The target is a class I SAM-dependent methyltransferase from an unclassified Nostoc.

Target sequence: MDIYDADRANYYDLLFQYICTEYHEEVVKSLFPIIRDSNNILEIGVGTGLVAERVLKLKPNCNFTGIDISKQMLDLAKKRLGNKIKLVECDVLNMQLEESFDLAYSNSGVWYFLDTNTDNDTDNEYLLCSHINSIENNIIALRRVAEHLKMNGLLVLSAQGMHTDNVDKLPGDIIYQVKVSKTDTGIKRQYTVIRENNGEIISDTTGDFLILDSNKTKQLMEESGFEQIGIEGNKKLGKNFFLSKFHVYQKR

Starting binder sequence: MKLSEEEKREELEELLDELEILLKMFIRASEVIANHGGNVDPIIFDMYYNVKQDIFDTLEEMEEVINS

Structure prediction before any mutation:
């Protein structure tokens, strides 16, 4: 489902560039040691190509493919990157590319990890968060990724902080509220933005996510053909924002 | 764990670099929200909140280093 029309995708792209330039630099600093020797790279959830652009500056000769479900996002990525990248509109569940990759990565896409505020030397307190709401479909999607990786190829998934409830008063008489509630398979996040002075609902959206603890995550990944080989990057930006930290899996 | 004075200085310098990034993002997100009267993608609000929390976490870490 394409949730962005052309105007909204362009607006998103401009605001993220303005706000997040330094964050994207940190993402690439953390990602580069992992991808340094990879010549054939897939980005799952390439969006408008902001991370891909920075990767390609450091690896201008790599063979880079980006996939996304949103045609509108991909149109902007094409404007940004031109022929430096191959872009494919597809759902990871139905992915059928003619290429095998050294490495696939996703930054805040279909799959990402929710990190706890504990030191992760033991890594006991992370959760897998997925936009795919069933274990069965996650296995299908992950196996599709594995089929597109070379022997011993890597799957690299970003981490961020936990989803928490919050209520905040912001400039302009705005109330921002997030409510996180448990579902049968994970969590629901409900986002409400209200103009305080008149009660106008400016925005009211919901996201549903599958959540797996570390044991169930290990089972899922192993059944899908992957073994975790490390956690790389840094957590200098804390546990509540898009971290520059990655869980690294190897195809078995 | 006790840090030497040089170790404290090095750790504080790293935390200050992180804090600078977080403050820039926070200021920019605040400007965007205010300039649009709150009519922005929900992800911008989520980012604003999370960056604010990370600022306070960074300040707490700096205090812990100073008092170690």
């Amino acid at each position: 489902m394409d949730i962005y029309d052309a105007d909204r995708a362009n607006y998103y792209d401009l605001l993220f560039q303005y706000i997040c330039t330094e964050y994207h630099e940190e993402v690439v600093k953390s990602l580069f040691p992992i991808i340094r020797d990879s010549n054939n790279i897939l980005e799952i959830g390439v969006g408008t190509g902001l991370v891909a652009e920075r990767v390609l500056k450091l690896k201008p000769n790599c063979n880079f493919t980006g996939i996304d479900i949103s045609k509108q996002m991909l149109d902007l990525a094409k404007k940004r990157l031109g022929n430096k990248i191959k872009l494919v509109e597809c759902d990871v569940l139905n992915m059928q590319l003619e290429e095998s990759f050294d490495l696939a990565y996703s930054n805040s896409g279909v799959w990402y990890f929710l990190d706890t505020n504990t030191d992760n030397d033991t890594d006991n307190e992370y959760l897998l968060c997925s936009h795919i709401n069933s274990i069965e479909n996650n296995i299908i999607a992950l196996r599709r990724v594995a089929e597109h990786l070379k022997m011993n190829g890597l799957l690299v998934l970003s981490a961020q902080g936990m989803h928490t409830d919050n209520v905040d008063k912001l400039p302009g008489d705005i109330i921002y509220q997030v409510k996180v509630s448990k579902t049968d398979t994970g969590i629901k996040r409900q986002y409400t933005v209200i103009r305080e002075n008149n009660g106008e609902i400016i925005s009211d959206t919901t996201g549903d996510f599958l959540i797996l603890d570390s044991n169930k995550t290990k089972q899922l990944m192993e059944e899908s053909g992957f073994e975790q080989i490390g956690i790389e990057g840094n957590k200098k930006l804390g546990k509540n924002f898009f971290l520059s930290k990655f869980h690294v899996y190897q195809k078995r | 764990m006790k840090l030497s004075e040089e170790e404290k200085r090095e750790e504080l310098e790293e935390l200050l670099d992180e804090l600078e990034i977080l403050l820039k993002m926070f200021i920019r997100a605040s400007e965007v929200i205010a300039n649009h009267g709150g009519n922005v993608d929900p992800i911008i609000f989520d980012m604003y909140y999370n960056v604010k929390q990370d600022i306070f976490d960074t300040l707490e870490e700096m205090e812990e280093v100073i008092n170690s």

All structures and binding outcomes here are computed predictions, not measurements.

The first variant combines N39D and I44V, which seem inconsequential for predicted binding when placed in the starting design. On the binder's second helix, I44 rests against target L15 and I19, and the shorter valine keeps only I19. Binder A29 also loses touch with I19, while loop position 39 only grazes the target with either side chain. The starting sequence remains the working design.

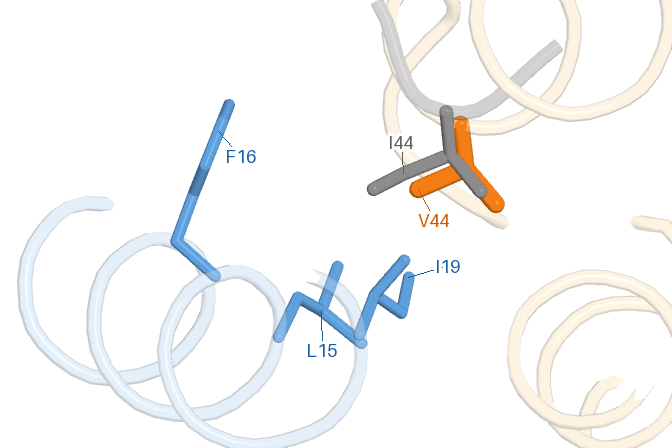
Binder mutation I44V, with the old side chain in gray, the new one in orange, and target L15, F16 and I19 in blue. Dashes in these pictures mark polar contacts in a single prediction; the discussion ignores those that don't recur across predictions.

In the variant with R28I and D54N, the binder's predicted hold on the target is far weaker. Binder R28, on the first helix, lies against target Y18 and I19 and forms a salt bridge with E22. Binder D54 touches target G238 and hydrogen-bonds to the backbone of N240. The variant has no reliable pose. Isoleucine cannot form a salt bridge, which is a plausible cause, but the two mutations cannot be separated.

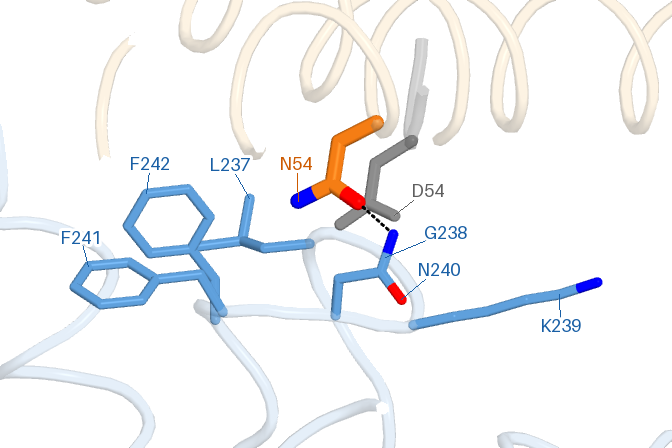
Binder mutation D54N beside target L237, G238, K239, N240, F241 and F242.

Variant A29K gives a large loss of predicted affinity. The small methyl group of binder A29 sits against target I19, and with lysine there the complex cannot be modelled confidently. A long, charged side chain probably fits poorly against this nonpolar spot.

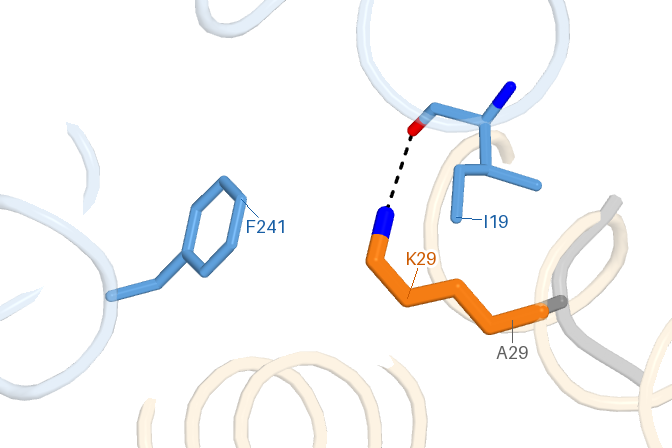
Binder mutation A29K near target I19 and F241.

Where E14D, L22Y, M47F and D54L are made together, predicted affinity slips. In the working design, binder E14 skims target K236, binder L22 meets target L237, and binder M47 nestles against target F16, I19 and C20. No dependable pose emerges for the variant. The new rings may crowd the interface, and leucine cannot make the side-chain hydrogen bond of D54, but no single cause is established.

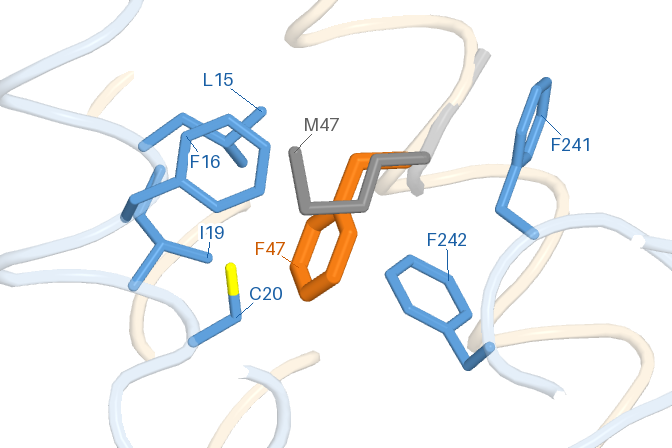
Binder mutation M47F among target L15, F16, I19, C20, F241 and F242.

It seems that E18W and I33V, placed in the working design, are favorable to predicted binding. On the binder's first helix, E18 leans on target K236, whereas tryptophan lies against L237 and G238. Binder position 33 touches target L170 before and after, and binder D54 gains packing against target N240. Covering a nonpolar part of the target loop with a broad ring may help, although neither mutation is tested alone. Both enter the working design.

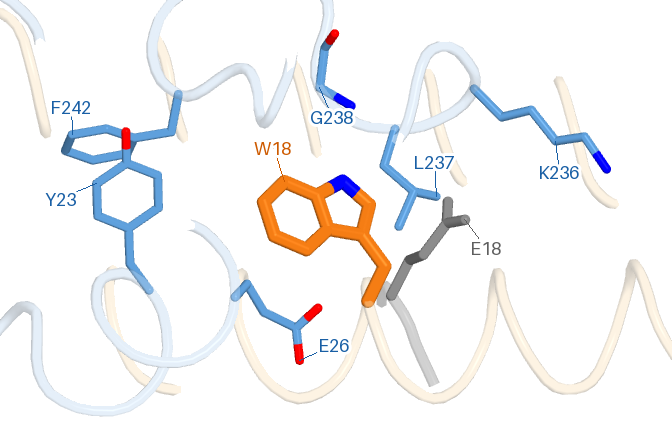
Binder mutation E18W with target Y23, E26, K236, L237, G238 and F242.

In the variant carrying I44R and V51Y, the modelled hold is much weaker. Binder I44 contacts target L15 and I19, while binder V51 has no consistent partner. The variant cannot be placed with confidence. Arginine may bring a charge into a hydrophobic patch, and tyrosine may need more room than is available.

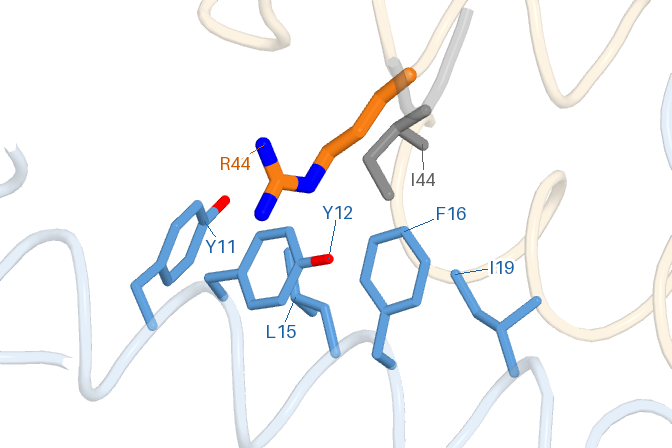
Binder mutation I44R, laid onto the earlier design's pose, with target Y11, Y12, L15, F16 and I19.

Variant W18R leaves predicted affinity roughly level. Arginine gives up target G238 but keeps L237, rests on K236 and hydrogen-bonds to that lysine's backbone. Elsewhere, binder N39 gains a hydrogen bond to target R8, and binder K24 loses its salt bridge to target E22. These exchanges appear to balance, so a ring is not essential here. The working design keeps W18.

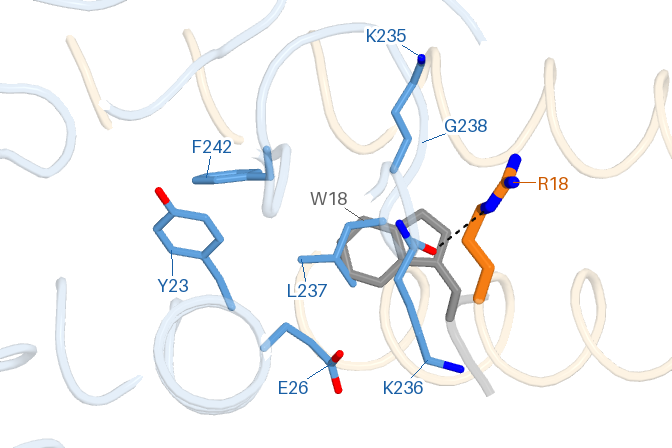
Binder mutation W18R near target Y23, E26, K236, L237, G238 and F242.

Where E14F, R28L, D41M and F45V are introduced, computed affinity drops sharply. Beforehand, binder E14 hydrogen-bonds to target N234, binder D41 brushes target Y4, and binder F45 sits among target L170, Y176 and V193. With no trustworthy pose for the variant, we can only suspect the shrinking of F45 and the removal of the salt bridge between binder R28 and target E22.

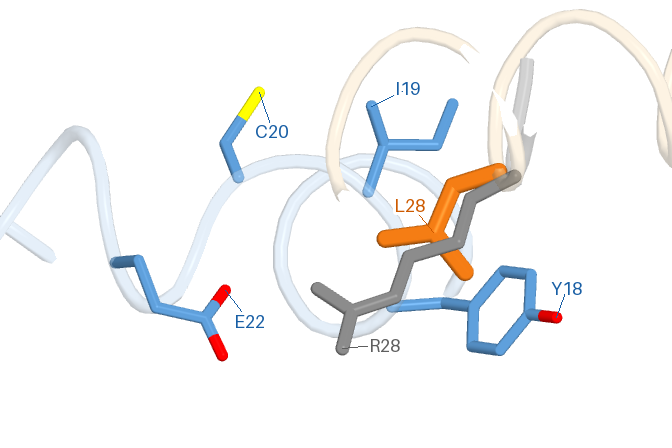
Binder mutation R28L, laid onto the earlier design's pose, with target Y18, I19, C20 and E22.

D46E, placed in the working design, seems to matter little for predicted binding. On the second helix, binder D46 forms a salt bridge with target R189 and a hydrogen bond with Y176. The longer glutamate keeps the bridge but loses the hydrogen bond, while binder Y49 picks up contact with Y176. Keeping the negative charge may be enough. D46 stays.

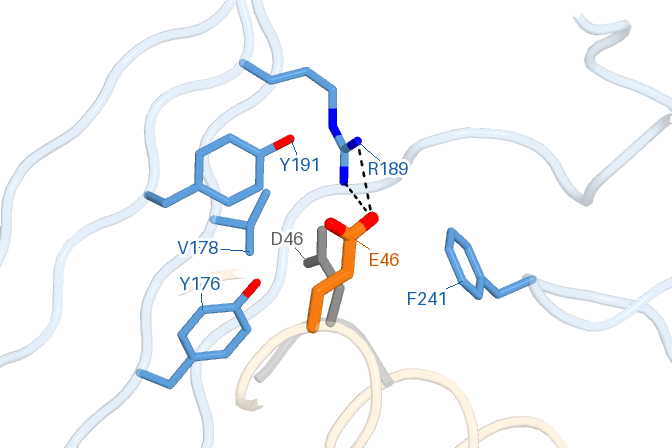
Binder mutation D46E with target Y176, V178, R189, Y191 and F241.

In the G37K variant, the binder's predicted hold is far stronger. G37, in the loop between the binder's helices, only skims target I174, R195 and I202, and lysine finds no steady partner, so direct contacts do not explain the gain. Farther away, binder E14 gains a salt bridge to target K236, and binder W18 and I21 reach target Y23. Some contacts disappear, including the hydrogen bond from binder H36 to target Y11. Replacing a flexible glycine may change how the helices settle. K37 is carried forward.

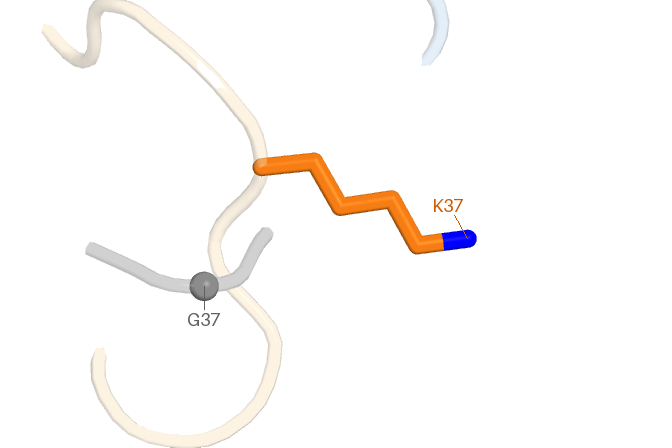
Binder mutation G37K, with the old binder laid onto the new pose and no target residue near enough to draw.

The variant combining E14Q, R28K, D54G and E64D shows a loss of predicted affinity. Binder Q14 gives up the salt bridge to target K236, whereas binder K28 still engages target Y18, I19 and E22. Binder D54 lies against target N240 and F241 and hydrogen-bonds to the backbones of F241 and F242; glycine offers only a backbone hydrogen bond to N240. Binder position 64 has no steady contact either way. The losses at 14 and 54 are the likelier causes.

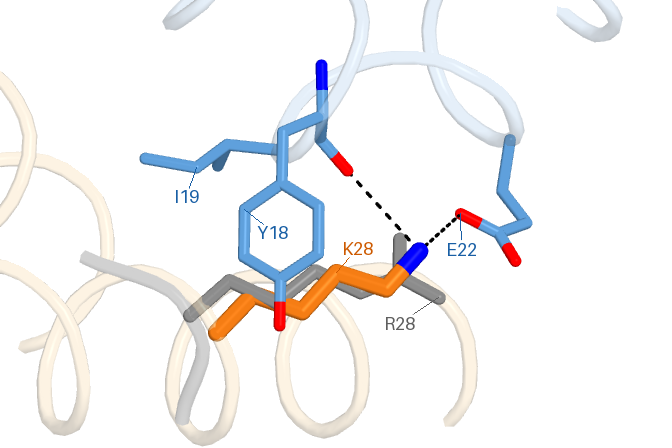
Binder mutation R28K facing target Y18, I19 and E22.

Where E14D and E61R are made, predicted affinity is approximately preserved. Neither new side chain holds a steady contact, so the bridge from binder position 14 to target K236 disappears again. Binder D46 also loses its bridge to target R189, while binder E60 gains one to target K239. The K236 bridge thus looks dispensable or replaceable, which tentatively points to D54G in the previous variant. The working design is unchanged.

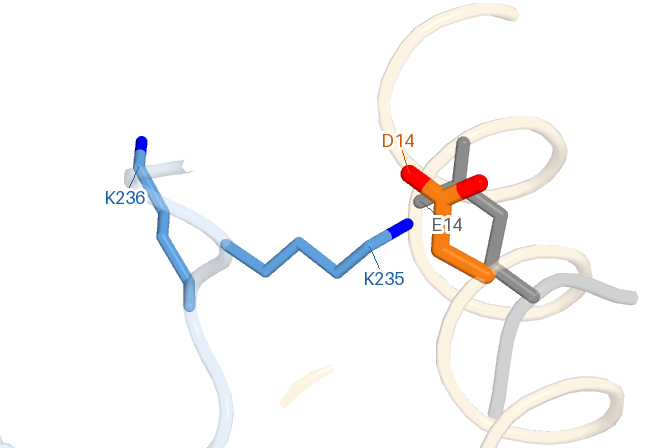
Binder mutation E14D beside target K235 and K236.

It seems that I21Y, placed in the working design, is strongly unfavorable to predicted binding. On the first helix, binder I21 fits against target E22, Y23 and E26. Tyrosine keeps the glutamates but loses Y23. Binder W18 also parts from Y23, and binder M25 from target I19. The ring is probably too bulky for the helices to pack closely, so I21 stays.

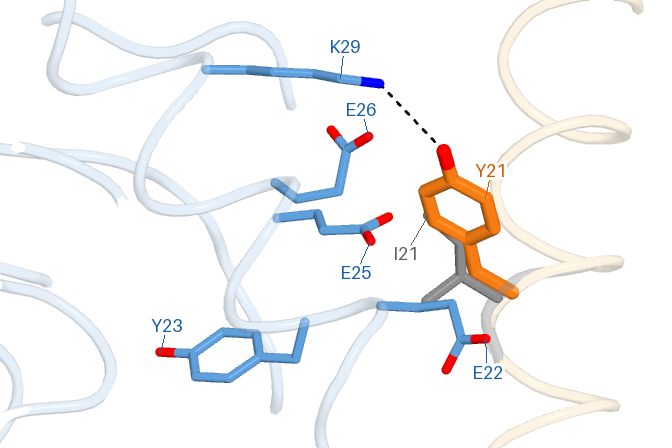
Binder mutation I21Y with target E22, Y23, E25, E26 and K29.

In the variant with V33I, F45H, M47I and V51A, the computed hold on the target is stronger. Binder H45 keeps phenylalanine's contacts with target L170, I174, Y176 and V193, and adds packing and a hydrogen bond to Y191. Binder I47 retains target F16 and I19 and trades C20 for F242. The restored binder I33 keeps target P171 but leaves L170, and binder A51 all but withdraws from F242. A polar ring may suit the tyrosine-lined site around position 45, but the credit belongs to the set, and all four mutations are kept.

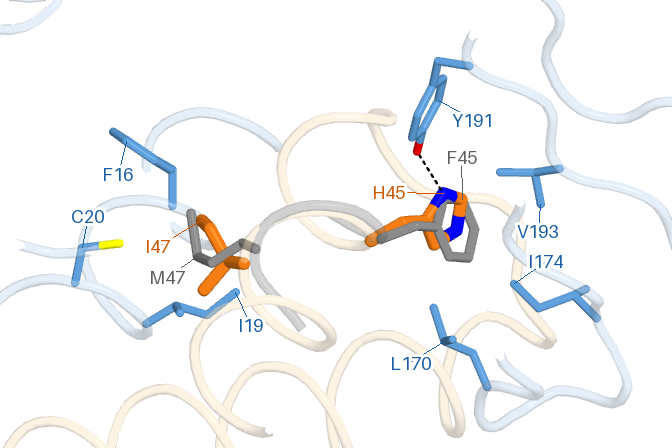
Binder mutations F45H and M47I with target F16, I19, C20, L170, I174, Y191 and V193.

The variant pairing W18I with Y49S comes out about even in predicted affinity. Binder W18 spans target Y23, E26, L237 and F242, while isoleucine reaches only L237. Binder Y49 lies against target N166, D168 and Y176; serine still touches Y176 and hydrogen-bonds to N166 and D168. New polar contacts may offset the lost packing. Neither mutation is adopted.

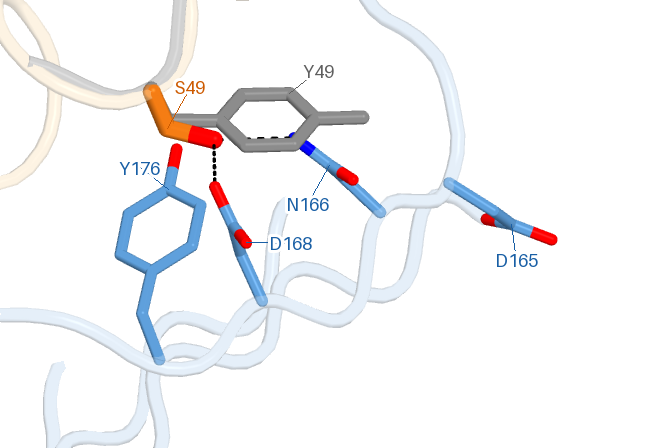
Binder mutation Y49S near target D165, N166, D168 and Y176.

The best design overall carries E18W, G37K, F45H, M47I and V51A, and is predicted to bind far better than the start.

Final binder sequence: MKLSEEEKREELEELLDWLEILLKMFIRASEVIANHKGNVDPIIHDIYYNAKQDIFDTLEEMEEVINS

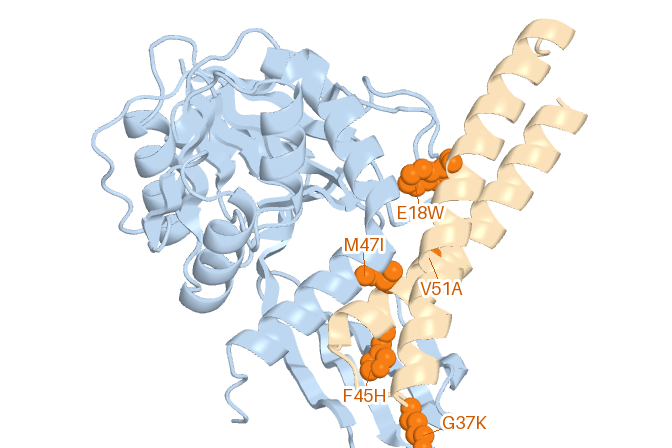
The whole final complex, with the target in pale blue, the binder in pale orange, and side chains that differ from the start as orange spheres.

Against this target, the predictions favor close nonpolar packing along its helical surface from L15 to Y23, supplied by binder I21, M25, A29, V32, I44 and I47. The clearest things to avoid are a bulky tyrosine at 21 and a long, charged lysine at 29. Binder position 44 appears to tolerate valine, while arginine there is suspect.

On the target's strands, the favored design places a hydrogen-bonding ring at binder position 45, next to target Y191, and an acid at 46, facing target R189. The predictions also favor keeping a positive side chain at binder position 28, opposite target E22, and aspartate at 54, against the target loop from N240 to F242, although neither position is mutated alone. In the binder's own loop, lysine at 37 is strongly preferred to glycine, while positions 14, 18 and 49 appear more forgiving.